The starting design is an antibody Fv that sits against a largely helical face of L-rhamnose mutarotase from Pseudomonadota. Every structure and outcome here is a computed prediction, with no binding measured.

Target: MKTFVRILDLKDDDRLIEEYKRHHKAVWPQVIQSLRKTGVIDMNIYAFGNRLVMLLATEDEYQPEDAFQQYLSFDPACVEWEEKMGQYQQPVPGAPPGAKWVSMECCFSLSDYQ

Starting design: VH: QVQLVQSGSELKKPGASVKVSCKASGYTFTDFMIHWVRQAPGQGLEWMGWISTESGEPTYADDFKGRFVFSLDTSVSTAYLQISSLKAEDTAVYYCARLLRLGYKGDYWGQGTLVTVSS VL: DIVMTQSPLSLPVTPGEPASISCKSSQSLLSLDFGINLLAWYLQKPGQSPQLLIYWASNRASGVPDRFSGSGSGTDFTLKISRVEAEDVGVYYCKQSLDGIAFGQGTKLEIK

Predicted structure:
């Protein structure tokens, strides 16, 4: 099992933040099915203000460089979902140009210690 | 069936204003941004910017900050382009479009609106 | 702001012959999150709205004949037509969608 942590901001507008959260209480079934087909075991998105943190757990065979293109290709609804969500989102400060979710570096792991 | 239907051609004098409408149908209007694209006679496509149909917030390309204003009426699924203080060089076809940034099935263009500015 | 540069700007072609159009961007169009190049190709036939041909640099849109192919990554992209037909006449544009939108200048394909 692989784990990833990613960050993204929402636009700093209370109504848009609440709408984004509401949409994620009823995510389109085609999006859910396509995510599972890429080898995602679990995905949790946490919010504090307009900052989002995604915890992603995947199968060992999961290839991050291929998975998102496959996800978008499995069902046209996935492209539409990502475009819809894009209206709420903005890059975190310091994000590279064109980045959406930015991967975080793991700087401490307890399991490295006996 | 997704459609974007624009208002008819306009003939204007310099200094006047024009408002082009773009009525969307066949999808949930607030799910996708509306883009505006200009094409002067014999010239290429110029992206003017977009408007978020969810928030109403416009983003303008640098060359279109000023006399060009994007707006919406979500109650009738319609986007608008208003151009003030018209100049002869504003003569062009103006397209509205639903362009997917991620580029998979779903680019839809209006038929274009010719705005002619002449004395 | 990402600048898109096409070449050639005019492309006369004998029917049945191949055609190739280059598009270069001032910055990489490879999305860091998505692992895809946000580069599309459009054809605008005379008197018509533009129509999508290629998305993600190399994927054909629905209904586009397989004589059209796209290739490239990062900053250098190519549209190829293996065998030009009369219906292919028009102006071809590349478009980036990584940061805002920008079109190339256009390549006018003509039958000679």
């Amino acid at each position: 099992m692989k784990t990833f942590v990613r960050i993204l901001d929402l636009k700093d507008d209370d109504r848009l933040i609440e709408e984004y959260k509401r949409h994620h209480k009823a995510v389109w079934p085609q999006v859910i099915q396509s995510l599972r087909k890429t080898g995602v075991i679990d995905m949790n998105i946490y919010a504090f203000g307009n900052r989002l943190v995604m915890l992603l757990a995947t199968e060992d065979e999961y290839q991050p460089e291929d998975a998102f293109q496959q996800y978008l290709s499995f069902d046209p609804a996935c492209v539409e979902w990502e475009e819809k969500m894009g209206q709420y989102q903005q890059p975190v400060p310091g994000a590279p140009p064109g980045a959406k979710w930015v991967s975080m570096e793991c700087c401490f792991s307890l399991s490295d210690y006996q | 069936q997704v459609q974007l239907v624009q208002s008819g051609s306009e003939l204007k004098k310099p200094g006047a204003s024009v408002k082009v409408s773009c009525k969307a149908s066949g999808y949930t209007f607030t799910d996708f941004m509306i883009h505006w694209v200009r094409q002067a006679p014999g010239q290429g496509l110029e992206w003017m910017g977009w408007i978020s149909t969810e928030s109403g917030e416009p983003t303008y390309a640098d060359d279109f900050k000023g006399r060009f204003v994007f707006s919406l009426d979500t109650s009738v699924s319609t986007a608008y382009l208003q151009i003030s203080s018209l100049k002869a060089e504003d003569t062009a076809v103006y397209y509205c479009a639903r362009l997917l940034r991620l580029g998979y099935k779903g680019d839809y263009w209006g038929q274009g609106t010719l705005v002619t500015v002449s004395s | 702001d990402i600048v898109m540069t096409q070449s050639p700007l005019s492309l006369p072609v004998t029917p049945g012959e191949p055609a190739s159009i280059s598009c270069k961007s001032s910055q990489s169009l490879l999305s860091l999150d998505f692992g895809i190049n946000l580069l599309a190709w459009y054809l605008q036939k005379p008197g018509q709205s533009p129509q999508l041909l290629i998305y993600w640099a190399s994927n054909r849109a629905s209904g586009v004949p397989d004589r059209f192919s796209g290739s490239g990554s990062g900053t250098d992209f190519t549209l190829k037509i293996s065998r030009v037909e009369a219906e292919d006449v028009g102006v071809y544009y590349c478009k980036q969608s990584l940061d805002g939108i920008a079109f190339g200048q256009g390549t006018k394909l003509e039958i000679k």

Numbering runs sequentially along each chain. Binder residues are marked VH or VL, and unmarked residues belong to the target.

VH CDR-H1 and CDR-H2 surround Gln87 with hydrogen bonds and form salt bridges to Lys11, Arg15 and Lys84. CDR-H3 lies along the helix carrying Val79 and Glu83. VL covers Phe68, Gln69, Leu72 and the loop around Lys100. Each variant is compared with the baseline, the best design so far.

## Variant 1: VH 99

VH leucine 99, a CDR-H3 residue with no stable target contact, changes to tyrosine. The tyrosine form is predicted to grip the target far less tightly. It cannot be placed reliably on the target, perhaps because the ring disturbs the loop's shape.

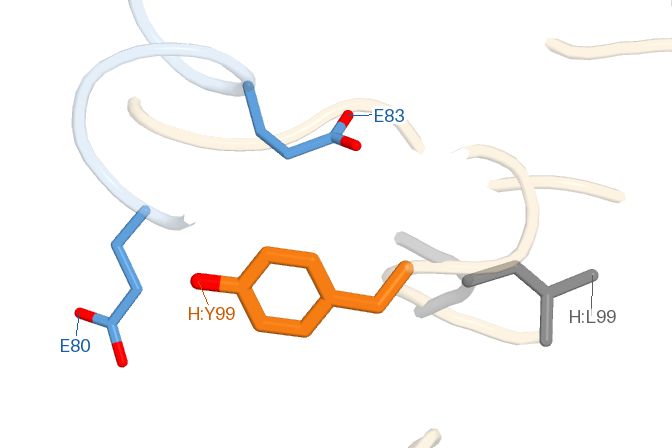
VH leucine 99 to tyrosine, with the old side chain gray, the new one orange, and target Glu80 and Glu83 blue. Here and below, any dashes link polar atoms that lie close in one sampled model; the text goes by what most predictions agree on, which may be fewer bonds.

## Variant 2: VH 54

In CDR-H2, VH glutamate 54 changes to tyrosine. The glutamate pairs with Arg15, rests against Gln87 and Tyr88, and lies near the like-charged Glu19. Note on this mutation: predicted binding goes down. Tyrosine meets Leu16, Glu19 and Tyr88, but loses the salt bridge and the backbone hydrogen bonds to Arg15 and Gln87. Its bulk may displace the loop.

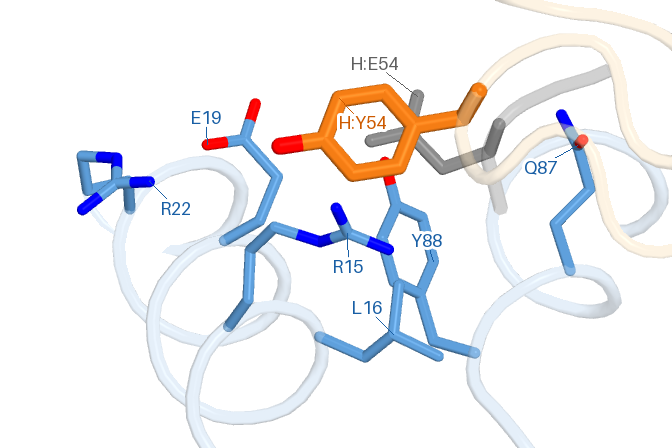
VH glutamate 54 to tyrosine, near Arg15, Leu16, Glu19, Gln87 and Tyr88.

## Variant 3: VH 52

VH serine 52, which hydrogen-bonds to Gln87 from CDR-H2, changes to glutamate. With glutamate, the modelled binder holds the target more firmly, and this becomes the baseline. A salt bridge to Lys11 replaces the hydrogen bond. That lysine already pairs with VH Glu57 and apparently suits a second acidic partner.

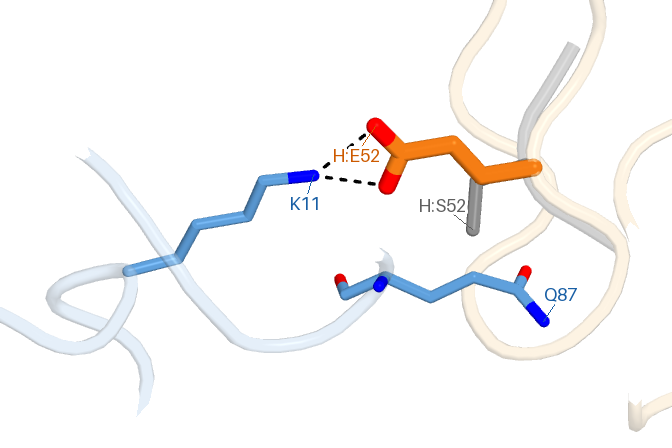
VH serine 52 to glutamate, with Lys11 and Gln87.

## Variant 4: VH 32

VH phenylalanine 32 in CDR-H1 lies against Glu80 and Glu83. Consider its mutation to tryptophan, which is expected to worsen binding greatly. Tryptophan touches the same glutamates, so the contacts do not explain the loss, though the larger ring may fit poorly.

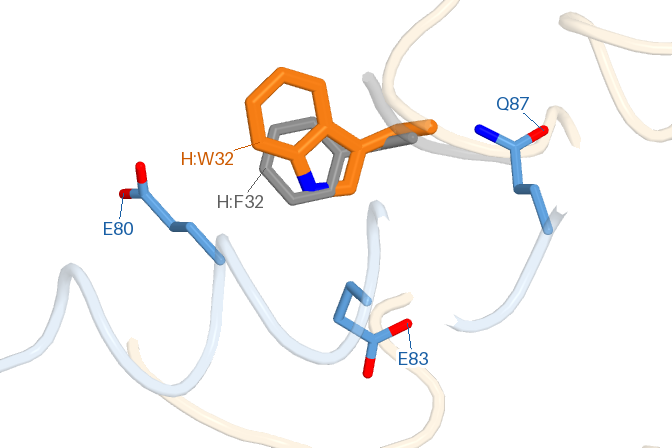
VH phenylalanine 32 to tryptophan, with Glu80, Glu83 and Gln87.

## Variant 5: VH 101 and 102

Two CDR-H3 mutations come together: VH arginine 101 to isoleucine and VH leucine 102 to phenylalanine. Both original residues bond to Glu83 through their backbones; the arginine sits near the positive Lys100, and the leucine contacts Leu72 and Glu82. With both in place, the binder is predicted to underperform the baseline. The backbone bonds survive and phenylalanine adds Phe68, but contacts elsewhere with Tyr88, Pro96 and Lys100 disappear. Neither mutation can be blamed alone.

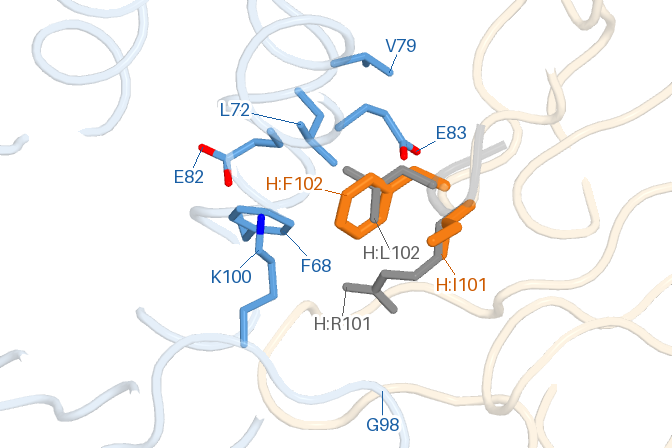
VH arginine 101 to isoleucine and leucine 102 to phenylalanine, with Phe68, Leu72, Glu83 and Lys100.

## Variant 6: VH 104

VH tyrosine 104, touching Pro76 and Val79 from CDR-H3, changes to glutamine. Introduced into this binder, glutamine is a roughly neutral change for computed binding, and tyrosine stays. Only the Val79 contact remains, suggesting that Pro76 contributes little.

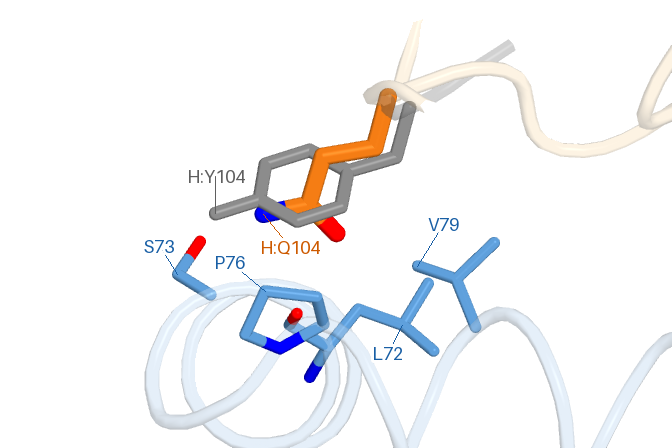
VH tyrosine 104 to glutamine, with Pro76 and Val79.

## Variant 7: VH 54

VH glutamate 54 changes to alanine. The glutamate still lies by Arg15, Glu19 and Gln87, and now also hydrogen-bonds to Tyr88. The alanine form is predicted to grip more tightly and is carried forward. It gives up the salt bridge but, unlike tyrosine, keeps both backbone bonds, while still touching Gln87 and Tyr88. The likely benefit is relief from Glu19's repulsion without added bulk.

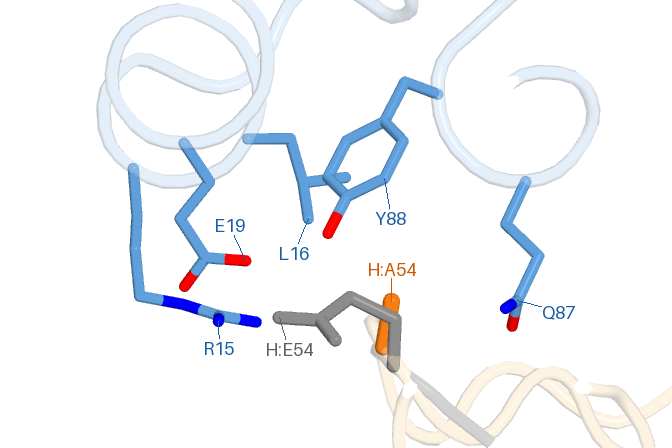
VH glutamate 54 to alanine, with Arg15, Glu19, Gln87 and Tyr88.

## Variant 8: VH 33

VH methionine 33, resting against Gln87 from CDR-H1, changes to glutamate. Note on this mutation: modelled binding goes down. The Gln87 contact is lost, and the new carboxylate lands near Glu83, which probably repels it.

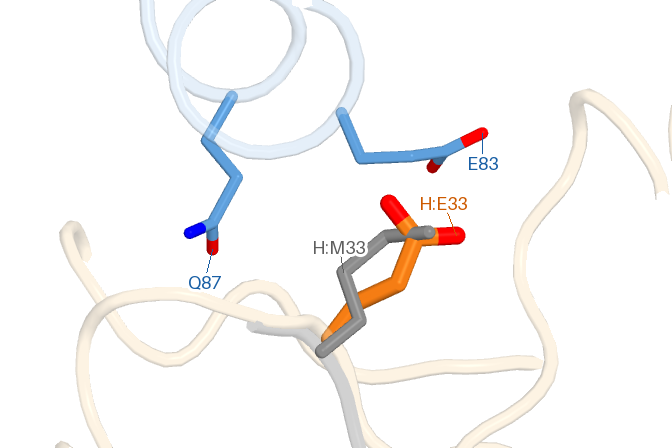
VH methionine 33 to glutamate, with Glu83 and Gln87.

## Variant 9: VH 101

VH arginine 101, whose only contact here is its backbone bond to Glu83, changes to threonine. With threonine, the binder is expected to hold about as firmly, and arginine stays. Threonine adds a side-chain hydrogen bond to Glu83 while VH Leu102 loses Leu72, so gains and losses may cancel.

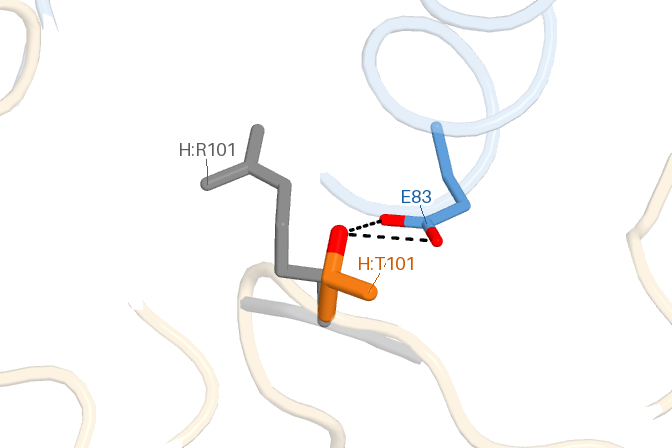
VH arginine 101 to threonine, beside Glu83.

## Variant 10: VH 31

VH aspartate 31 in CDR-H1 forms a salt bridge with Lys84 and a backbone bond to Gln87. Consider its mutation to asparagine, which improves predicted binding and joins the baseline. Asparagine keeps the Gln87 bond, hydrogen-bonds to Glu80 and Lys84, and pairs backbone to backbone with Lys84. An amide both donates and accepts hydrogen bonds, which probably suits these oppositely charged neighbours. Elsewhere, VH Arg101 gains contact with Gly86, while VH Ala54 releases Arg15 and Tyr88.

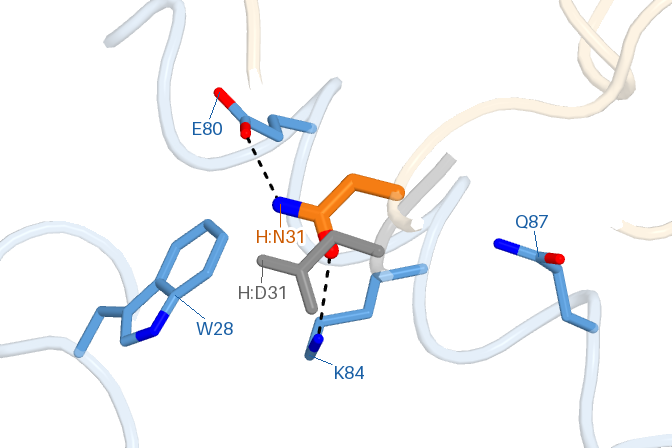
VH aspartate 31 to asparagine, with Glu80, Lys84 and Gln87.

## Variant 11: VH 53 and 54

VH threonine 53 changes to leucine and VH alanine 54 to asparagine. Both CDR-H2 residues bond to Gln87 through their backbones. With the pair in place, the modelled binder falls short of the baseline. Those bonds persist and asparagine engages Gln87 further, so the contacts offer no clear explanation, although VH Arg101 now lies near the like-charged Lys11. The two mutations' effects cannot be separated.

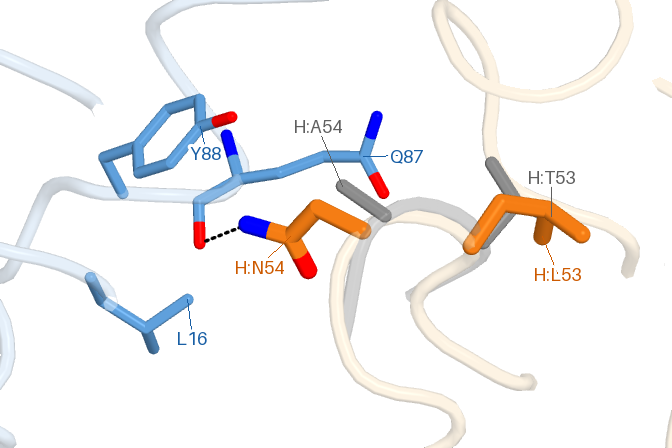
VH threonine 53 to leucine and alanine 54 to asparagine, with Leu16, Gln87 and Tyr88.

## Variant 12: VH 31

VH asparagine 31, hydrogen-bonded to Glu80, Lys84 and Gln87, changes to tryptophan. Introduced here, tryptophan is a setback for predicted binding. The ring lies against Trp28 and Lys84, but only the Gln87 bond survives. Added surface seems a poor substitute for the polar network.

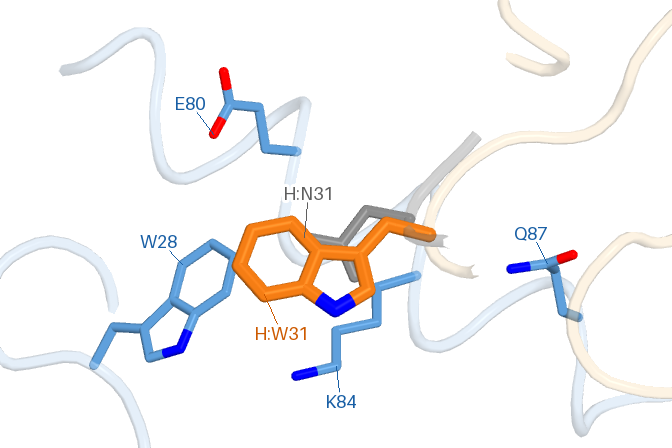
VH asparagine 31 to tryptophan, with Trp28, Glu80, Lys84 and Gln87.

## Variant 13: VH 101

VH arginine 101 again changes to threonine, but the arginine now stretches across Glu83, Gly86 and Gln87. The threonine form is predicted to grip less tightly. It bonds to Glu83 as before, yet misses Gly86 and Gln87, and VH Glu57 loses its bridge to Lys11. A previously neutral mutation probably becomes costly because the long side chain now has contacts to lose.

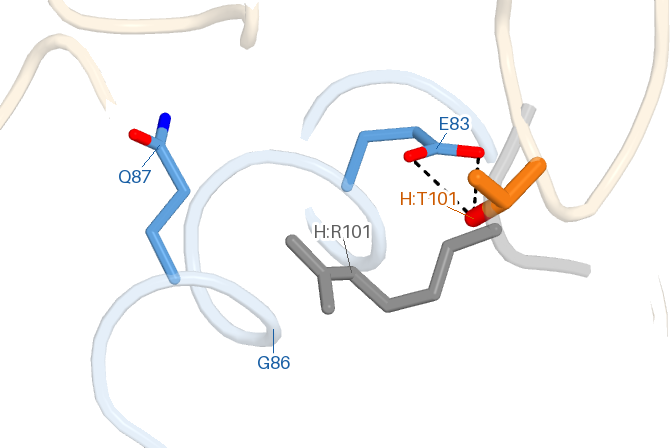
VH arginine 101 to threonine, with Glu83, Gly86 and Gln87.

## Variant 14: VH 107 and VL 35

VH aspartate 107 changes to glutamate in CDR-H3, and VL glycine 35 to asparagine in CDR-L1. The aspartate has no lasting target contact, and the glycine only grazes Gln69. With both mutations, the modelled binder holds the target more firmly, and both are kept. VL Asn35 reaches Glu65 and bonds to Gln69 through its backbone, while VH Glu107 still makes no stable contact. The new contacts may explain the gain, but neither mutation is tested alone.

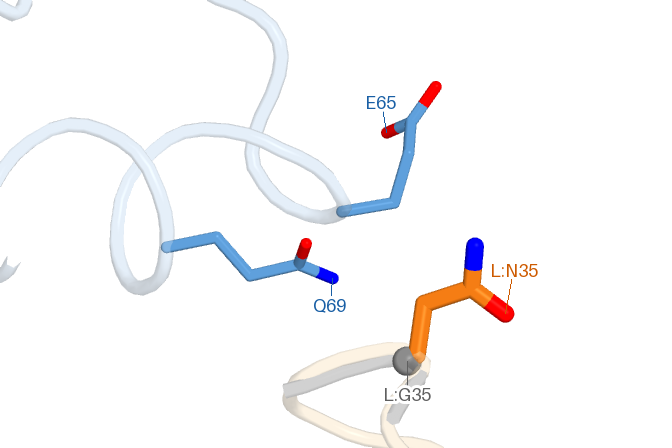
VL glycine 35 to asparagine, with Glu65 and Gln69.

## Variant 15: VH 101

VH arginine 101 spans Glu83, Gly86 and Gln87, and also bonds to the Gly86 backbone. Consider its mutation to tryptophan, which leaves computed binding about the same and is not kept. Tryptophan retains the backbone bond to Glu83, covers Glu82, Glu83, Gly86 and Lys100, and bonds to the Glu82 backbone. Reach and a hydrogen-bond donor may matter more here than charge.

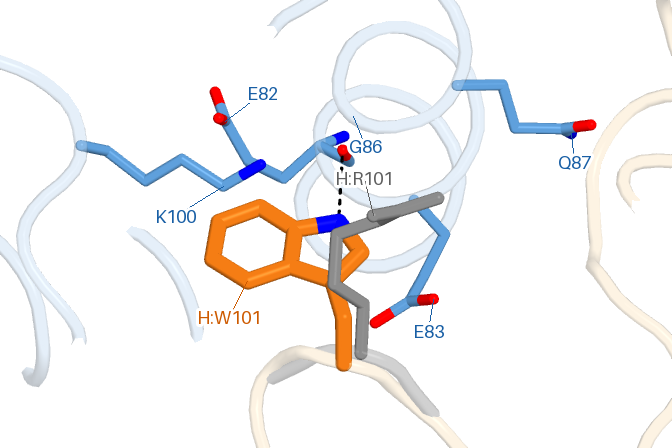
VH arginine 101 to tryptophan, with Glu82, Glu83, Gly86, Gln87 and Lys100.

## Variant 16: VH 32

VH phenylalanine 32, still against Glu80 and Glu83, changes to alanine. With alanine in place, the binder is predicted to fall far below the baseline. It loses both glutamates and merely brushes Gln87. Since tryptophan also fares badly, this site seems to need a side chain of closely matched size.

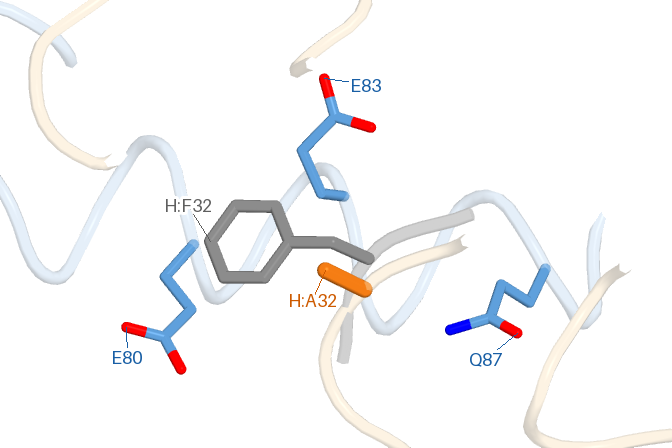
VH phenylalanine 32 to alanine, with Glu80, Glu83 and Gln87.

## Variant 17: VH 30 and 99

VH threonine 30 changes to valine and VH leucine 99 to asparagine. The threonine's backbone bonds to Gln87 from CDR-H1, and the leucine lightly contacts Glu83. Introduced together, they are a large setback for predicted binding. Valine keeps the backbone bond and VH Asn99 settles against Glu83, but VH Asn31 loses Glu80 and its backbone pairing with Lys84. As in variant 1, replacing VH Leu99 may unsettle the loops, although valine could contribute.

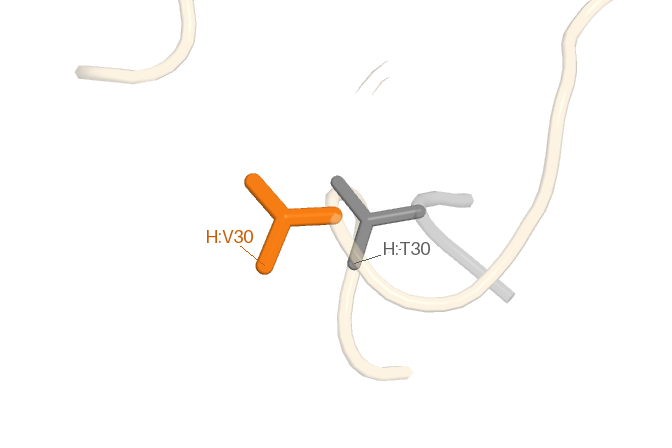
VH threonine 30 to valine, with no target residue near enough to draw.

## The final design and what the target favors

The best design is variant 14, predicted to bind far better than the start. It carries VH aspartate 31 to asparagine, VH serine 52 to glutamate, VH glutamate 54 to alanine, VH aspartate 107 to glutamate and VL glycine 35 to asparagine.

Final design: VH: QVQLVQSGSELKKPGASVKVSCKASGYTFTNFMIHWVRQAPGQGLEWMGWIETASGEPTYADDFKGRFVFSLDTSVSTAYLQISSLKAEDTAVYYCARLLRLGYKGEYWGQGTLVTVSS VL: DIVMTQSPLSLPVTPGEPASISCKSSQSLLSLDFNINLLAWYLQKPGQSPQLLIYWASNRASGVPDRFSGSGSGTDFTLKISRVEAEDVGVYYCKQSLDGIAFGQGTKLEIK

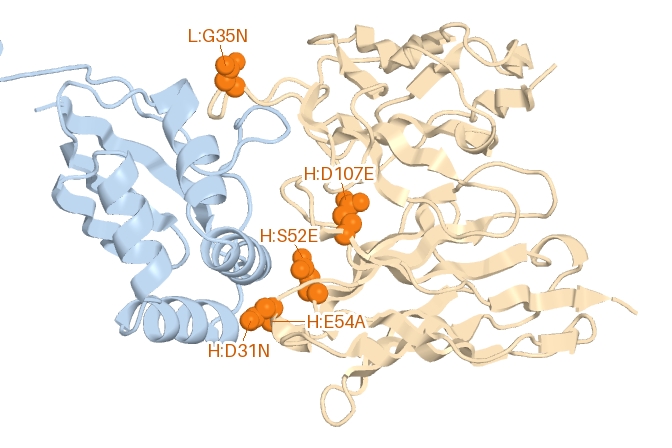
The final complex, with the target pale blue, the binder pale orange and side chains that differ from the start as orange spheres.

The predictions favor a binder centred on the target's Glu80 to Gln87 stretch. The backbones of VH 30, 31, 53 and 54 hold Gln87, and those of VH 101 and 102 hold Glu83. Beside them, VH Leu102, VL Phe34 and VL Trp56 cover the hydrophobic Phe68 and Leu72, and VL Asn35 extends the interface to Glu65.

The favored side chains are an amide at VH 31, phenylalanine at VH 32, an acid facing Lys11 at VH 52, a small neutral residue at VH 54 and a long or broad one at VH 101. Leucine appears worth keeping at VH 99 despite its scant contact, whereas VH 104 tolerates glutamine. The predictions argue against acids beside Glu19, Glu80 or Glu83, large rings at VH 31, 54 or 99, and either enlarging or shrinking VH Phe32.